The starting design is an antibody Fv that sits against the helices of an HPt domain-containing protein from Pezizomycotina. The structures and binding effects described here may be plausible, but all are computed and none is measured.

Target: MDDDEEEREFSKSIVFGFFEQAEQTFEEMKEALDKSDLAALASLGHFLKGSSATLGLTKVKDSCERIQHFGQKKDESGTVDEPDAAVCLKRIRETLKEVKEQYQEVEGVLRKFYA

Starting design: VH: EVQLVESGGGLIQPGGSLRLSCAASGLNISKNSLSWVRQAPGKGLEWVSVISGSGDTDYADSVKGRFTISRDNSKNTLYLQMNSLRAEDTAVYYCARLGLLRTSWGQGTLVTVSS VL: DIQMTQSPSSLSASVGDRVTITCQASQDISSYLNWYQQKPGKAPKLLIYDATSLQTGVPSRFSGSGSGTDFTFTISSLQPEDIATYYCQQLFSLVRTFGQGTRLEIK

Modelled complex:
């Protein structure tokens, strides 16, 4: 946690910037799903995984990593091929719903903390 | 905080034209899907048009060919050009971010189409 | 376009009652459905997103359920301040279609 008021305001700014970025990324993921664009989904998953990891948001990070792997036509672990694009898209749809819920839980806790 | 402020409403005769503006602050319109939603007096909400963050547009059937949504990213402002106005276009017009997780609405601007 | 059909169009209930509103989509929209509350003279307020998820700051007496084509909005114990019109809205496509609305009144 922050050690003083000045660092708390700085970390609040970073966290709230992440909230806007994450919500925008979820919108882009929805658009990419509509276009069946697995490459875009892999890129978006990778991007949000990195942002979430920086903030220590483990559940969100892990779900984004799964989206990245499915977008690369891999299984959840990223080590086994899944050549059926329809299966990959279905798994991403399911995971996107999960990560939005994980995100909302974390967002609620952090807004309360910085309130 | 996100603020959306509509303007340009007024009284116009059938067949006339108006341009609505929505000045945004606290969000970047070039990275967000923004919509126009209208509500006729005593009636329900009717989605009118959208421009996505990537610039894709779509329209309700009732306004296709007559209304054009656009934006000026340098002014962070959304527009709705309304041509060939009809009495049934009378409504309060809202500018809105209708996101997957969060919404923002303006206060609305009244358009009255009457002889 | 995806059509959203709400039922009922209006209802009257007593304080403390359980209130249920339904919404049916013309096609499978997965969980891409929001519920809004609109009070007279005000812009709509988001209550439920993604069909089931309660928006921050919304009282827990509000809930949503369903997926696919059939969705339900519930107020577990109606309060006087819940007098409003309620709308469902699909977000499955770029076109953001609303239901016709349900006007809720207190007996």
């Amino acid at each position: 946690m922050d050690d003083d008021e000045e660092e708390r305001e700085f970390s609040k700014s970073i966290v709230f910037g992440f909230f806007e970025q994450a919500e925008q990324t979820f919108e882009e993921m929805k658009e990419a799903l509509d276009k069946s664009d697995l490459a875009a989904l892999a890129s978006l998953g990778h991007f949000l995984k990195g942002s979430s990891a920086t903030l220590g948001l483990t559940k969100v990070k892990d779900s984004c990593e799964r989206i990245q792997h499915f977008g690369q036509k891999k299984d959840e672990s990223g080590t086994v091929d899944e050549p059926d694009a329809a299966v990959c898209l279905k798994r991403i749809r399911e995971t996107l719903k999960e990560v939005k819920e994980q995100y909302q839980e974390v967002e609620g806790v952090l807004r309360k903390f910085y309130a | 905080e996100v603020q959306l402020v509509e303007s340009g409403g007024g009284l116009i005769q059938p067949g006339g034209s108006l341009r609505l503006s929505c000045a945004a602050s606290g969000l970047n319109i070039s990275k967000n899907s923004l919509s126009w939603v209208r509500q006729a007096p005593g009636k329900g909400l009717e989605w009118v048009s959208v421009i996505s963050g990537s610039g894709d547009t779509d329209y309700a059937d009732s306004v296709k060919g007559r209304f054009t949504i656009s934006r000026d990213n340098s002014k962070n402002t959304l527009y709705l050009q309304m041509n060939s106005l009809r009495a049934e276009d009378t409504a309060v017009y809202y500018c809105a971010r209708l996101g997957l997780l969060r919404t923002s609405w303006g206060q609305g601007t009244l358009v009255t189409v009457s002889s | 376009d995806i059509q959203m059909t709400q039922s009922p169009s209006s209802l009257s209930a007593s304080v403390g009652d359980r209130v249920t509103i339904t919404c049916q989509a013309s096609q499978d929209i997965s969980s891409y459905l929001n519920w809004y509350q609109q009070k007279p003279g005000k812009a709509p307020k988001l209550l439920i997103y993604d069909a089931t998820s309660l928006q921050t700051g919304v009282p827990s007496r509000f809930s949503g359920s369903g997926s696919g084509t059939d969705f339900t909005f519930t107020i577990s114990s109606l309060q006087p301040e819940d007098i409003a019109t309620y709308y469902c809205q699909q977000l499955f496509s770029l076109v953001r279609t609303f239901g016709q609305g349900t006007r809720l009144e207190i007996k």

Binder residues carry the prefix H: (heavy chain) or L: (light chain), target residues carry none, and numbering is sequential along each chain. In CDR-H3, H:Leu100 lies against Glu27 and Lys30, and H:Leu101 against Phe26, Lys100 and Tyr103. Salt bridges join H:Arg97 to Glu20, H:Arg102 to Glu23 and Glu107, L:Asp50 to Lys100, and L:Arg96 to Glu27.

The first variant, L:F92E, replaces a CDR-L3 phenylalanine that makes a backbone hydrogen bond with Lys30. With this mutation, the predicted hold on the target tightens greatly, and the variant becomes the current lead. The backbone bond persists, and L:Thr56 gains a hydrogen bond to the Gln104 backbone. Glutamate may suit the neighborhood of Lys30 better than an aromatic ring, but it also lies near the like charge of Asp34, so the contacts do not fully explain the gain.

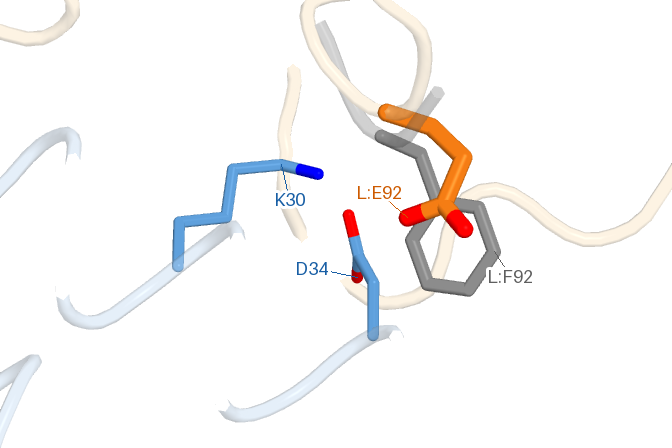
L:F92E beside Lys30 and Asp34, with the old side chain in gray, the new one in orange and target residues in blue. In every panel, a dashed line is a polar contact in that particular model; the description keeps to bonds found in a majority of the models.

H:L101E + L:D50S alters the leucine resting on Phe26, Lys100, Tyr103 and Gln104, and the CDR-L2 aspartate that contacts Lys97 and pairs with Lys100. Once both mutations are made, the binder is expected to grip far more loosely than the current lead. No reliable pose emerges. Placing charge against aromatic rings and removing a salt bridge could each be costly, and this variant cannot separate them.

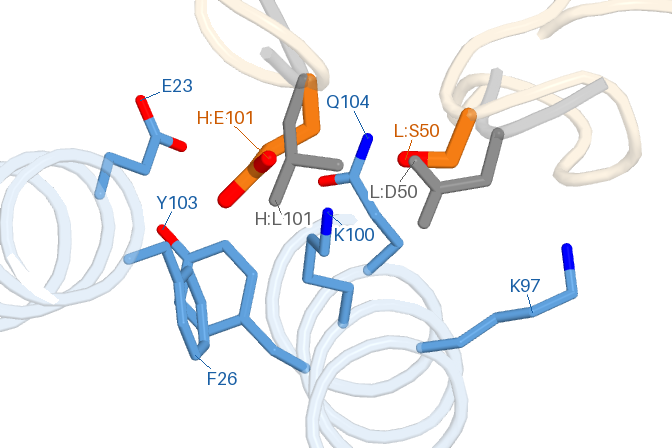
H:L101E + L:D50S laid onto the earlier design's pose, with Glu23, Phe26, Lys97, Lys100, Tyr103 and Gln104.

H:R97K exchanges the CDR-H3 arginine paired with Glu20 for a lysine. It leaves predicted binding essentially unchanged and is not kept. The lysine loses the salt bridge and only grazes Gln24, which suggests that this pairing contributes little.

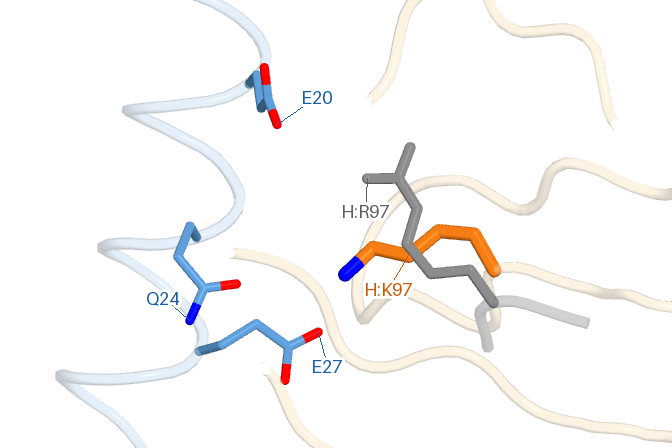
H:R97K with Glu20, Gln24 and Glu27.

L:S53Y enlarges a CDR-L2 serine that hydrogen-bonds to Lys97 and Glu101. With the tyrosine, the modelled hold loosens. The Glu101 bond survives and L:Thr56 gains one to Glu107, but the Lys97 bond disappears, as do the contacts of H:Lys31 with Gln24 and H:Leu101 with Gln104. The bulky ring probably nudges the binder out of its fit.

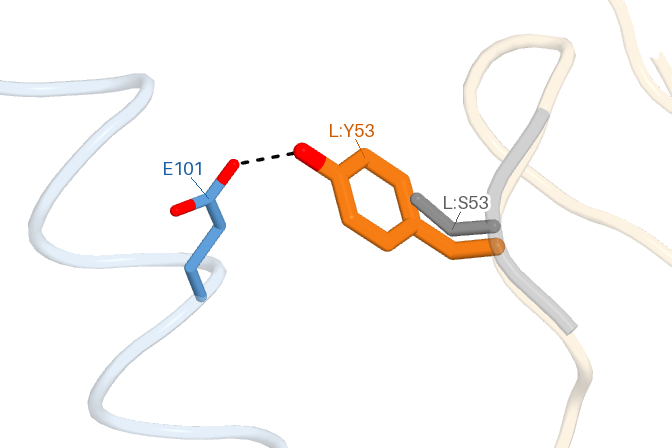
L:S53Y near Glu101, with the old binder laid onto the new pose.

H:L101D changes only the leucine that covers Phe26 and Tyr103. Once it is made, the binder is predicted to grip far more loosely than the current lead. The pose changes, and the aspartate finds no lasting contact. A carboxylate is costly to bury and cannot replace nonpolar packing, which may also account for the earlier result with glutamate here.

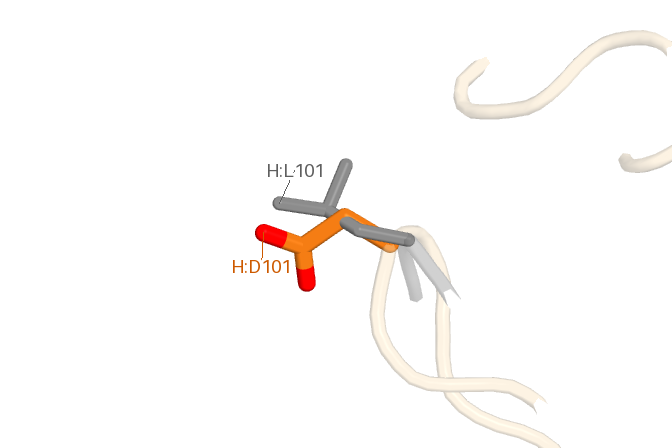
H:L101D, with the old binder laid onto the new pose and no target residue close enough to be drawn.

L:T52G removes a CDR-L2 side chain that hydrogen-bonds to Lys97. It leaves computed binding about the same, and the current lead stands. The glycine makes no stable contact, and L:Asp50 loses its backbone bond to Lys97, so both bonds appear dispensable.

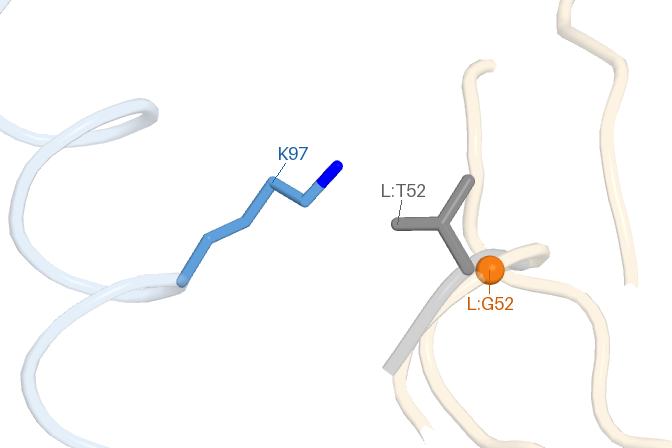
L:T52G beside Lys97.

L:S31D + L:V95L changes residues in CDR-L1 and CDR-L3, neither of which consistently touches the target. With this pair, the predicted hold is little changed, and neither mutation is kept. L:Asp31 forms a salt bridge with Lys97, while L:Leu95 stays out of contact. The new bridge may only repay the cost of shedding water from its charges.

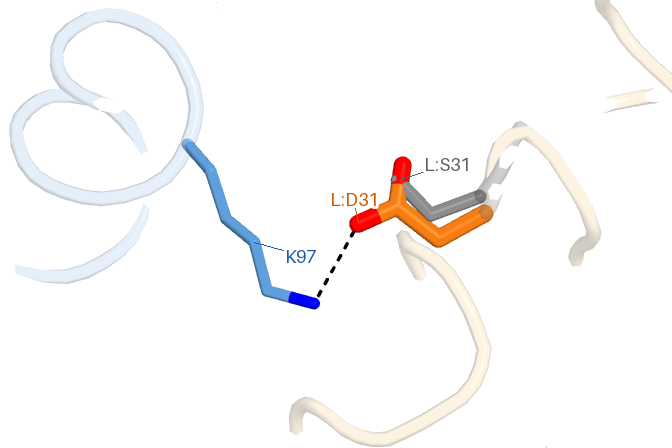
L:S31D beside Lys97.

H:R102L + L:E92F removes the arginine bridging Glu23 and Glu107 and restores phenylalanine at the position bonded to Lys30. Once these mutations are made, the binder is expected to grip more loosely than the current lead. It adopts another pose, with H:Leu102 against Glu28 and the target's Glu31, and L:Phe92 making a backbone bond with Gln21. Both the lost salt bridges and the reversal of an earlier gain plausibly contribute.

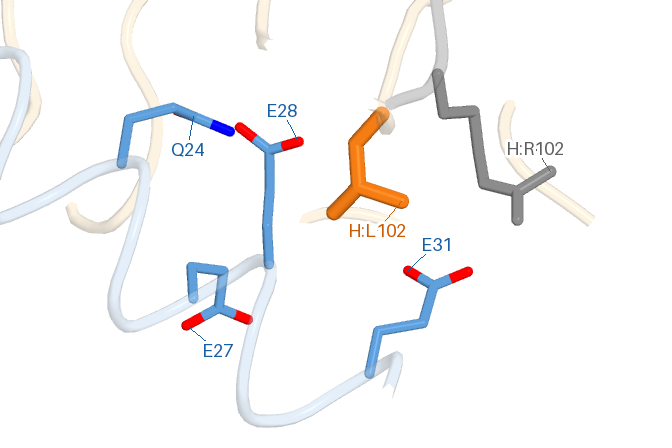
H:R102L with target residues Gln24, Glu27, Glu28 and Glu31, the old binder laid onto the new pose.

H:L100I + L:S31E changes the CDR-H3 leucine lying against Glu27 and Lys30, along with a CDR-L1 serine that has no regular contact. The pair strengthens predicted binding, and the variant becomes the current lead. H:Ile100 rests against Phe26, Lys30 and Lys100, with backbone bonds to Glu27 and Lys100, whereas L:Glu31 only brushes Lys97. In CDR-H2, H:Ser52 and H:Ser54 gain hydrogen bonds to the target's Glu31, although the H:Arg97 salt bridge and backbone bonds to Gln24 and Gln104 are lost. Isoleucine's branching may fit better between the helices, but neither mutation can be credited alone.

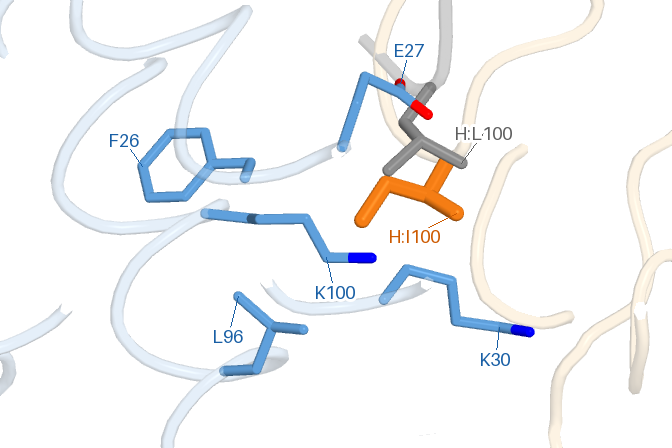
H:L100I with Phe26, Glu27, Lys30, Leu96 and Lys100.

L:S30I replaces another CDR-L1 serine without a persistent contact. With isoleucine here, the modelled hold tightens, and this variant takes over as the current lead. L:Ile30 leans on Arg93, probably using the nonpolar stem of the arginine to extend the interface.

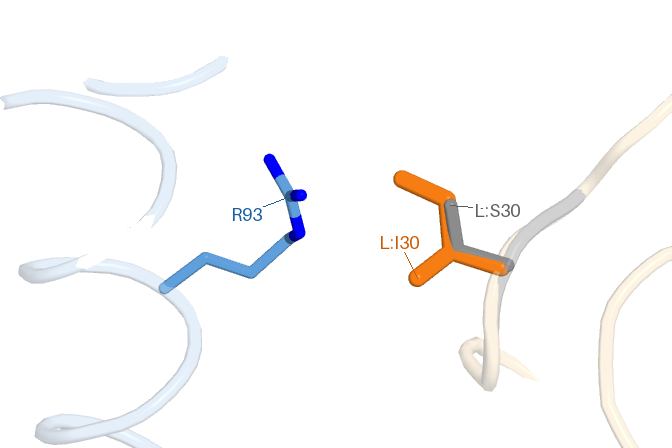
L:S30I beside Arg93.

L:D50W + L:T56E changes the CDR-L2 aspartate engaging Lys97 and Lys100 and the threonine resting on Gln104. Once both are made, the binder is predicted to grip far more loosely than the current lead. The tryptophan lies on Leu96 and Lys100, L:Glu56 falls out of contact, and the pose shifts so that H:Ser33 and H:Gly53 bond to the target's Glu31 while bonds from CDR-H2 serines are lost. Added bulk and the missing salt bridge are likely causes, though the glutamate may share responsibility.

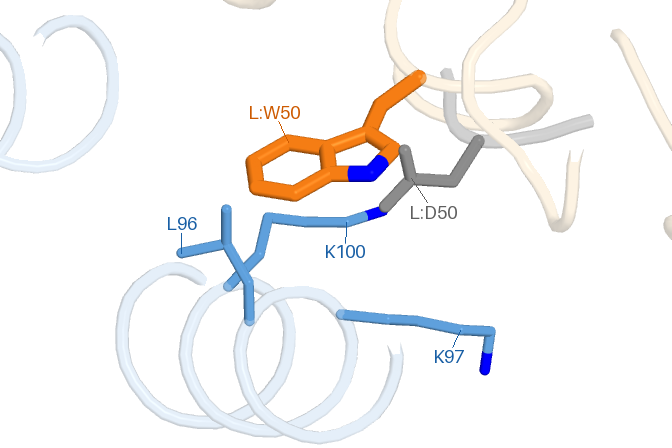
L:D50W with Leu96, Lys97 and Lys100.

L:L91R replaces a CDR-L3 leucine that makes a backbone bond with Lys30. It weakens predicted binding. The arginine pairs with Glu27 and H:Arg97 regains Glu20, but the Lys30 bond is lost, along with bonds from H:Ser52 and H:Ser54 to the target's Glu31 and Lys35. The new salt bridges seem to come at the expense of a better overall fit.

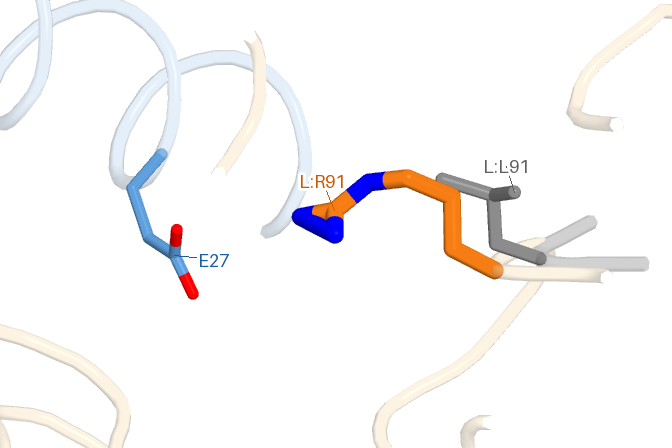
L:L91R beside Glu27.

H:R102M changes only the arginine that pairs with Glu23 and Glu107 and hydrogen-bonds to Gln104. With methionine, the computed hold loosens sharply. The side chain still lies against Glu23 but makes none of those polar links, and CDR-H2 loses hydrogen bonds to the target's Glu31. As the leucine variant also suggests, this acidic site appears to need positive charge, which nonpolar packing cannot replace.

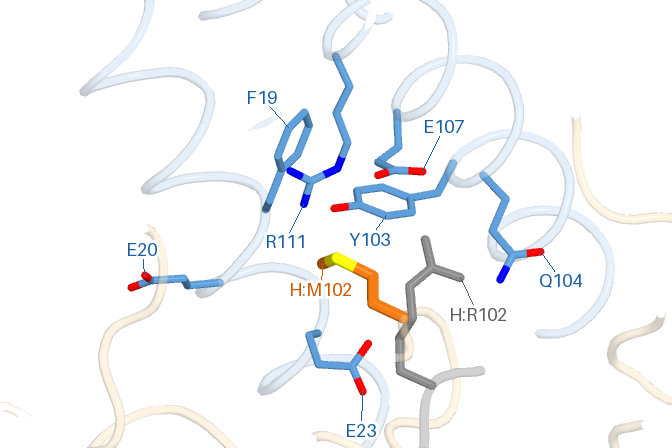
H:R102M with Phe19, Glu20, Glu23, Tyr103, Gln104, Glu107 and Arg111.

L:T56S trims a methyl group from the threonine touching Gln104. Once it is made, the binder is expected to grip about as tightly as the current lead, which is retained. The serine keeps the contact and adds a backbone hydrogen bond, so either small hydroxyl residue seems adequate.

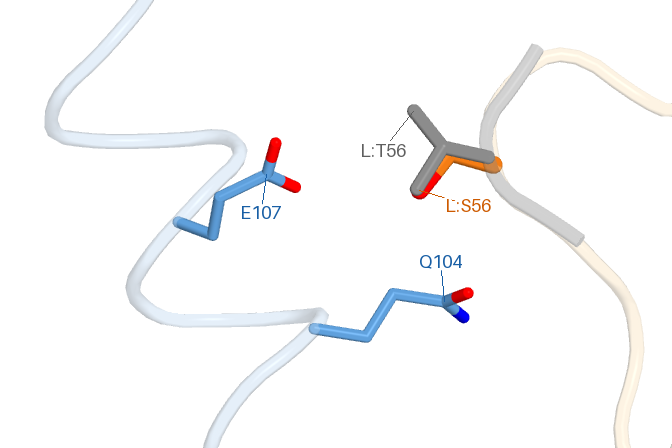
L:T56S with Gln104 and Glu107.

H:L27V + H:I100L shortens a CDR-H1 leucine that skims Glu20 and reverts the isoleucine set against Phe26, Lys30 and Lys100. The pair weakens predicted binding. H:Val27 remains marginal, while H:Leu100 returns to Glu27 and Lys30 and loses Phe26 and Lys100. H:Arg97 again reaches Glu20, but the CDR-H2 bonds to the target's Glu31 disappear. This mirrors the changes seen when isoleucine was introduced and supports its role, without isolating it.

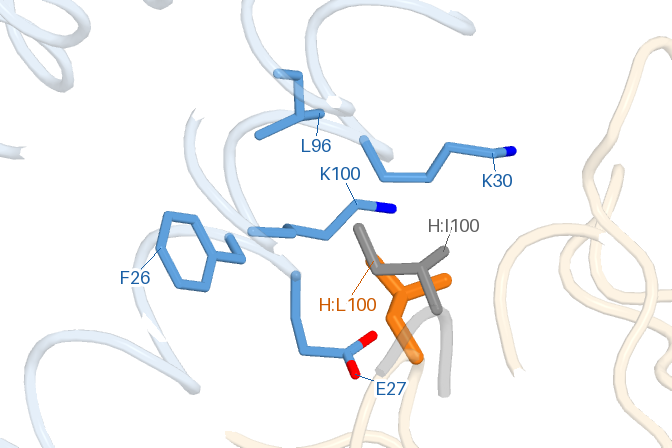
H:I100L with Phe26, Glu27, Lys30, Leu96 and Lys100.

The best design overall combines H:L100I + L:S30I + L:S31E + L:F92E. It is predicted to bind far more strongly than the start, with a confidently modelled interface in which L:Glu31 forms a salt bridge with Lys97.

Final design: VH: EVQLVESGGGLIQPGGSLRLSCAASGLNISKNSLSWVRQAPGKGLEWVSVISGSGDTDYADSVKGRFTISRDNSKNTLYLQMNSLRAEDTAVYYCARLGILRTSWGQGTLVTVSS VL: DIQMTQSPSSLSASVGDRVTITCQASQDIIEYLNWYQQKPGKAPKLLIYDATSLQTGVPSRFSGSGSGTDFTFTISSLQPEDIATYYCQQLESLVRTFGQGTRLEIK

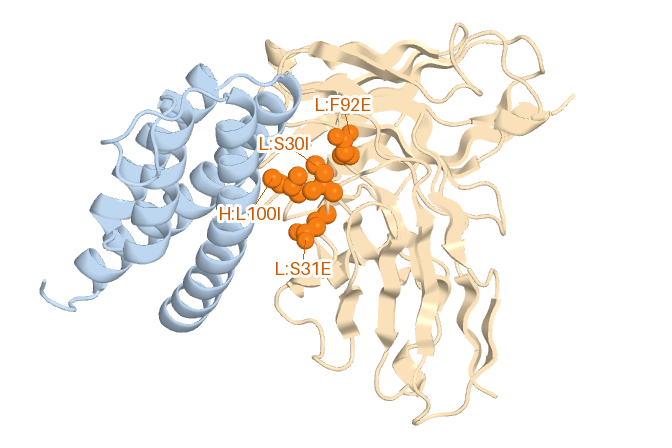
The final complex, with the target in pale blue, the binder in pale orange and side chains that differ from the start as orange spheres.

For this target, the predictions favor a nonpolar CDR-H3 tip flanked by complementary charges. H:Leu101 covers Phe26 and Tyr103, and isoleucine appears preferable to leucine beside it at H:100. H:Arg102 supplies positive charge between Glu23 and Glu107, while L:Asp50 meets Lys100, although its contribution is never tested alone. At the margins, the predictions favor glutamate over phenylalanine at L:92, a hydrophobic side chain at L:30 against Arg93, and a small polar one at L:53. The Glu20 salt bridge and the L:Thr52 hydrogen bond appear optional.

The predictions disfavor acidic residues at H:101, nonpolar replacements at H:102, arginine at L:91 and bulky aromatics in CDR-L2. An added salt bridge is not enough to improve predicted binding, particularly when it costs the CDR-H2 hydrogen bonds to the target's Glu31 and Lys35.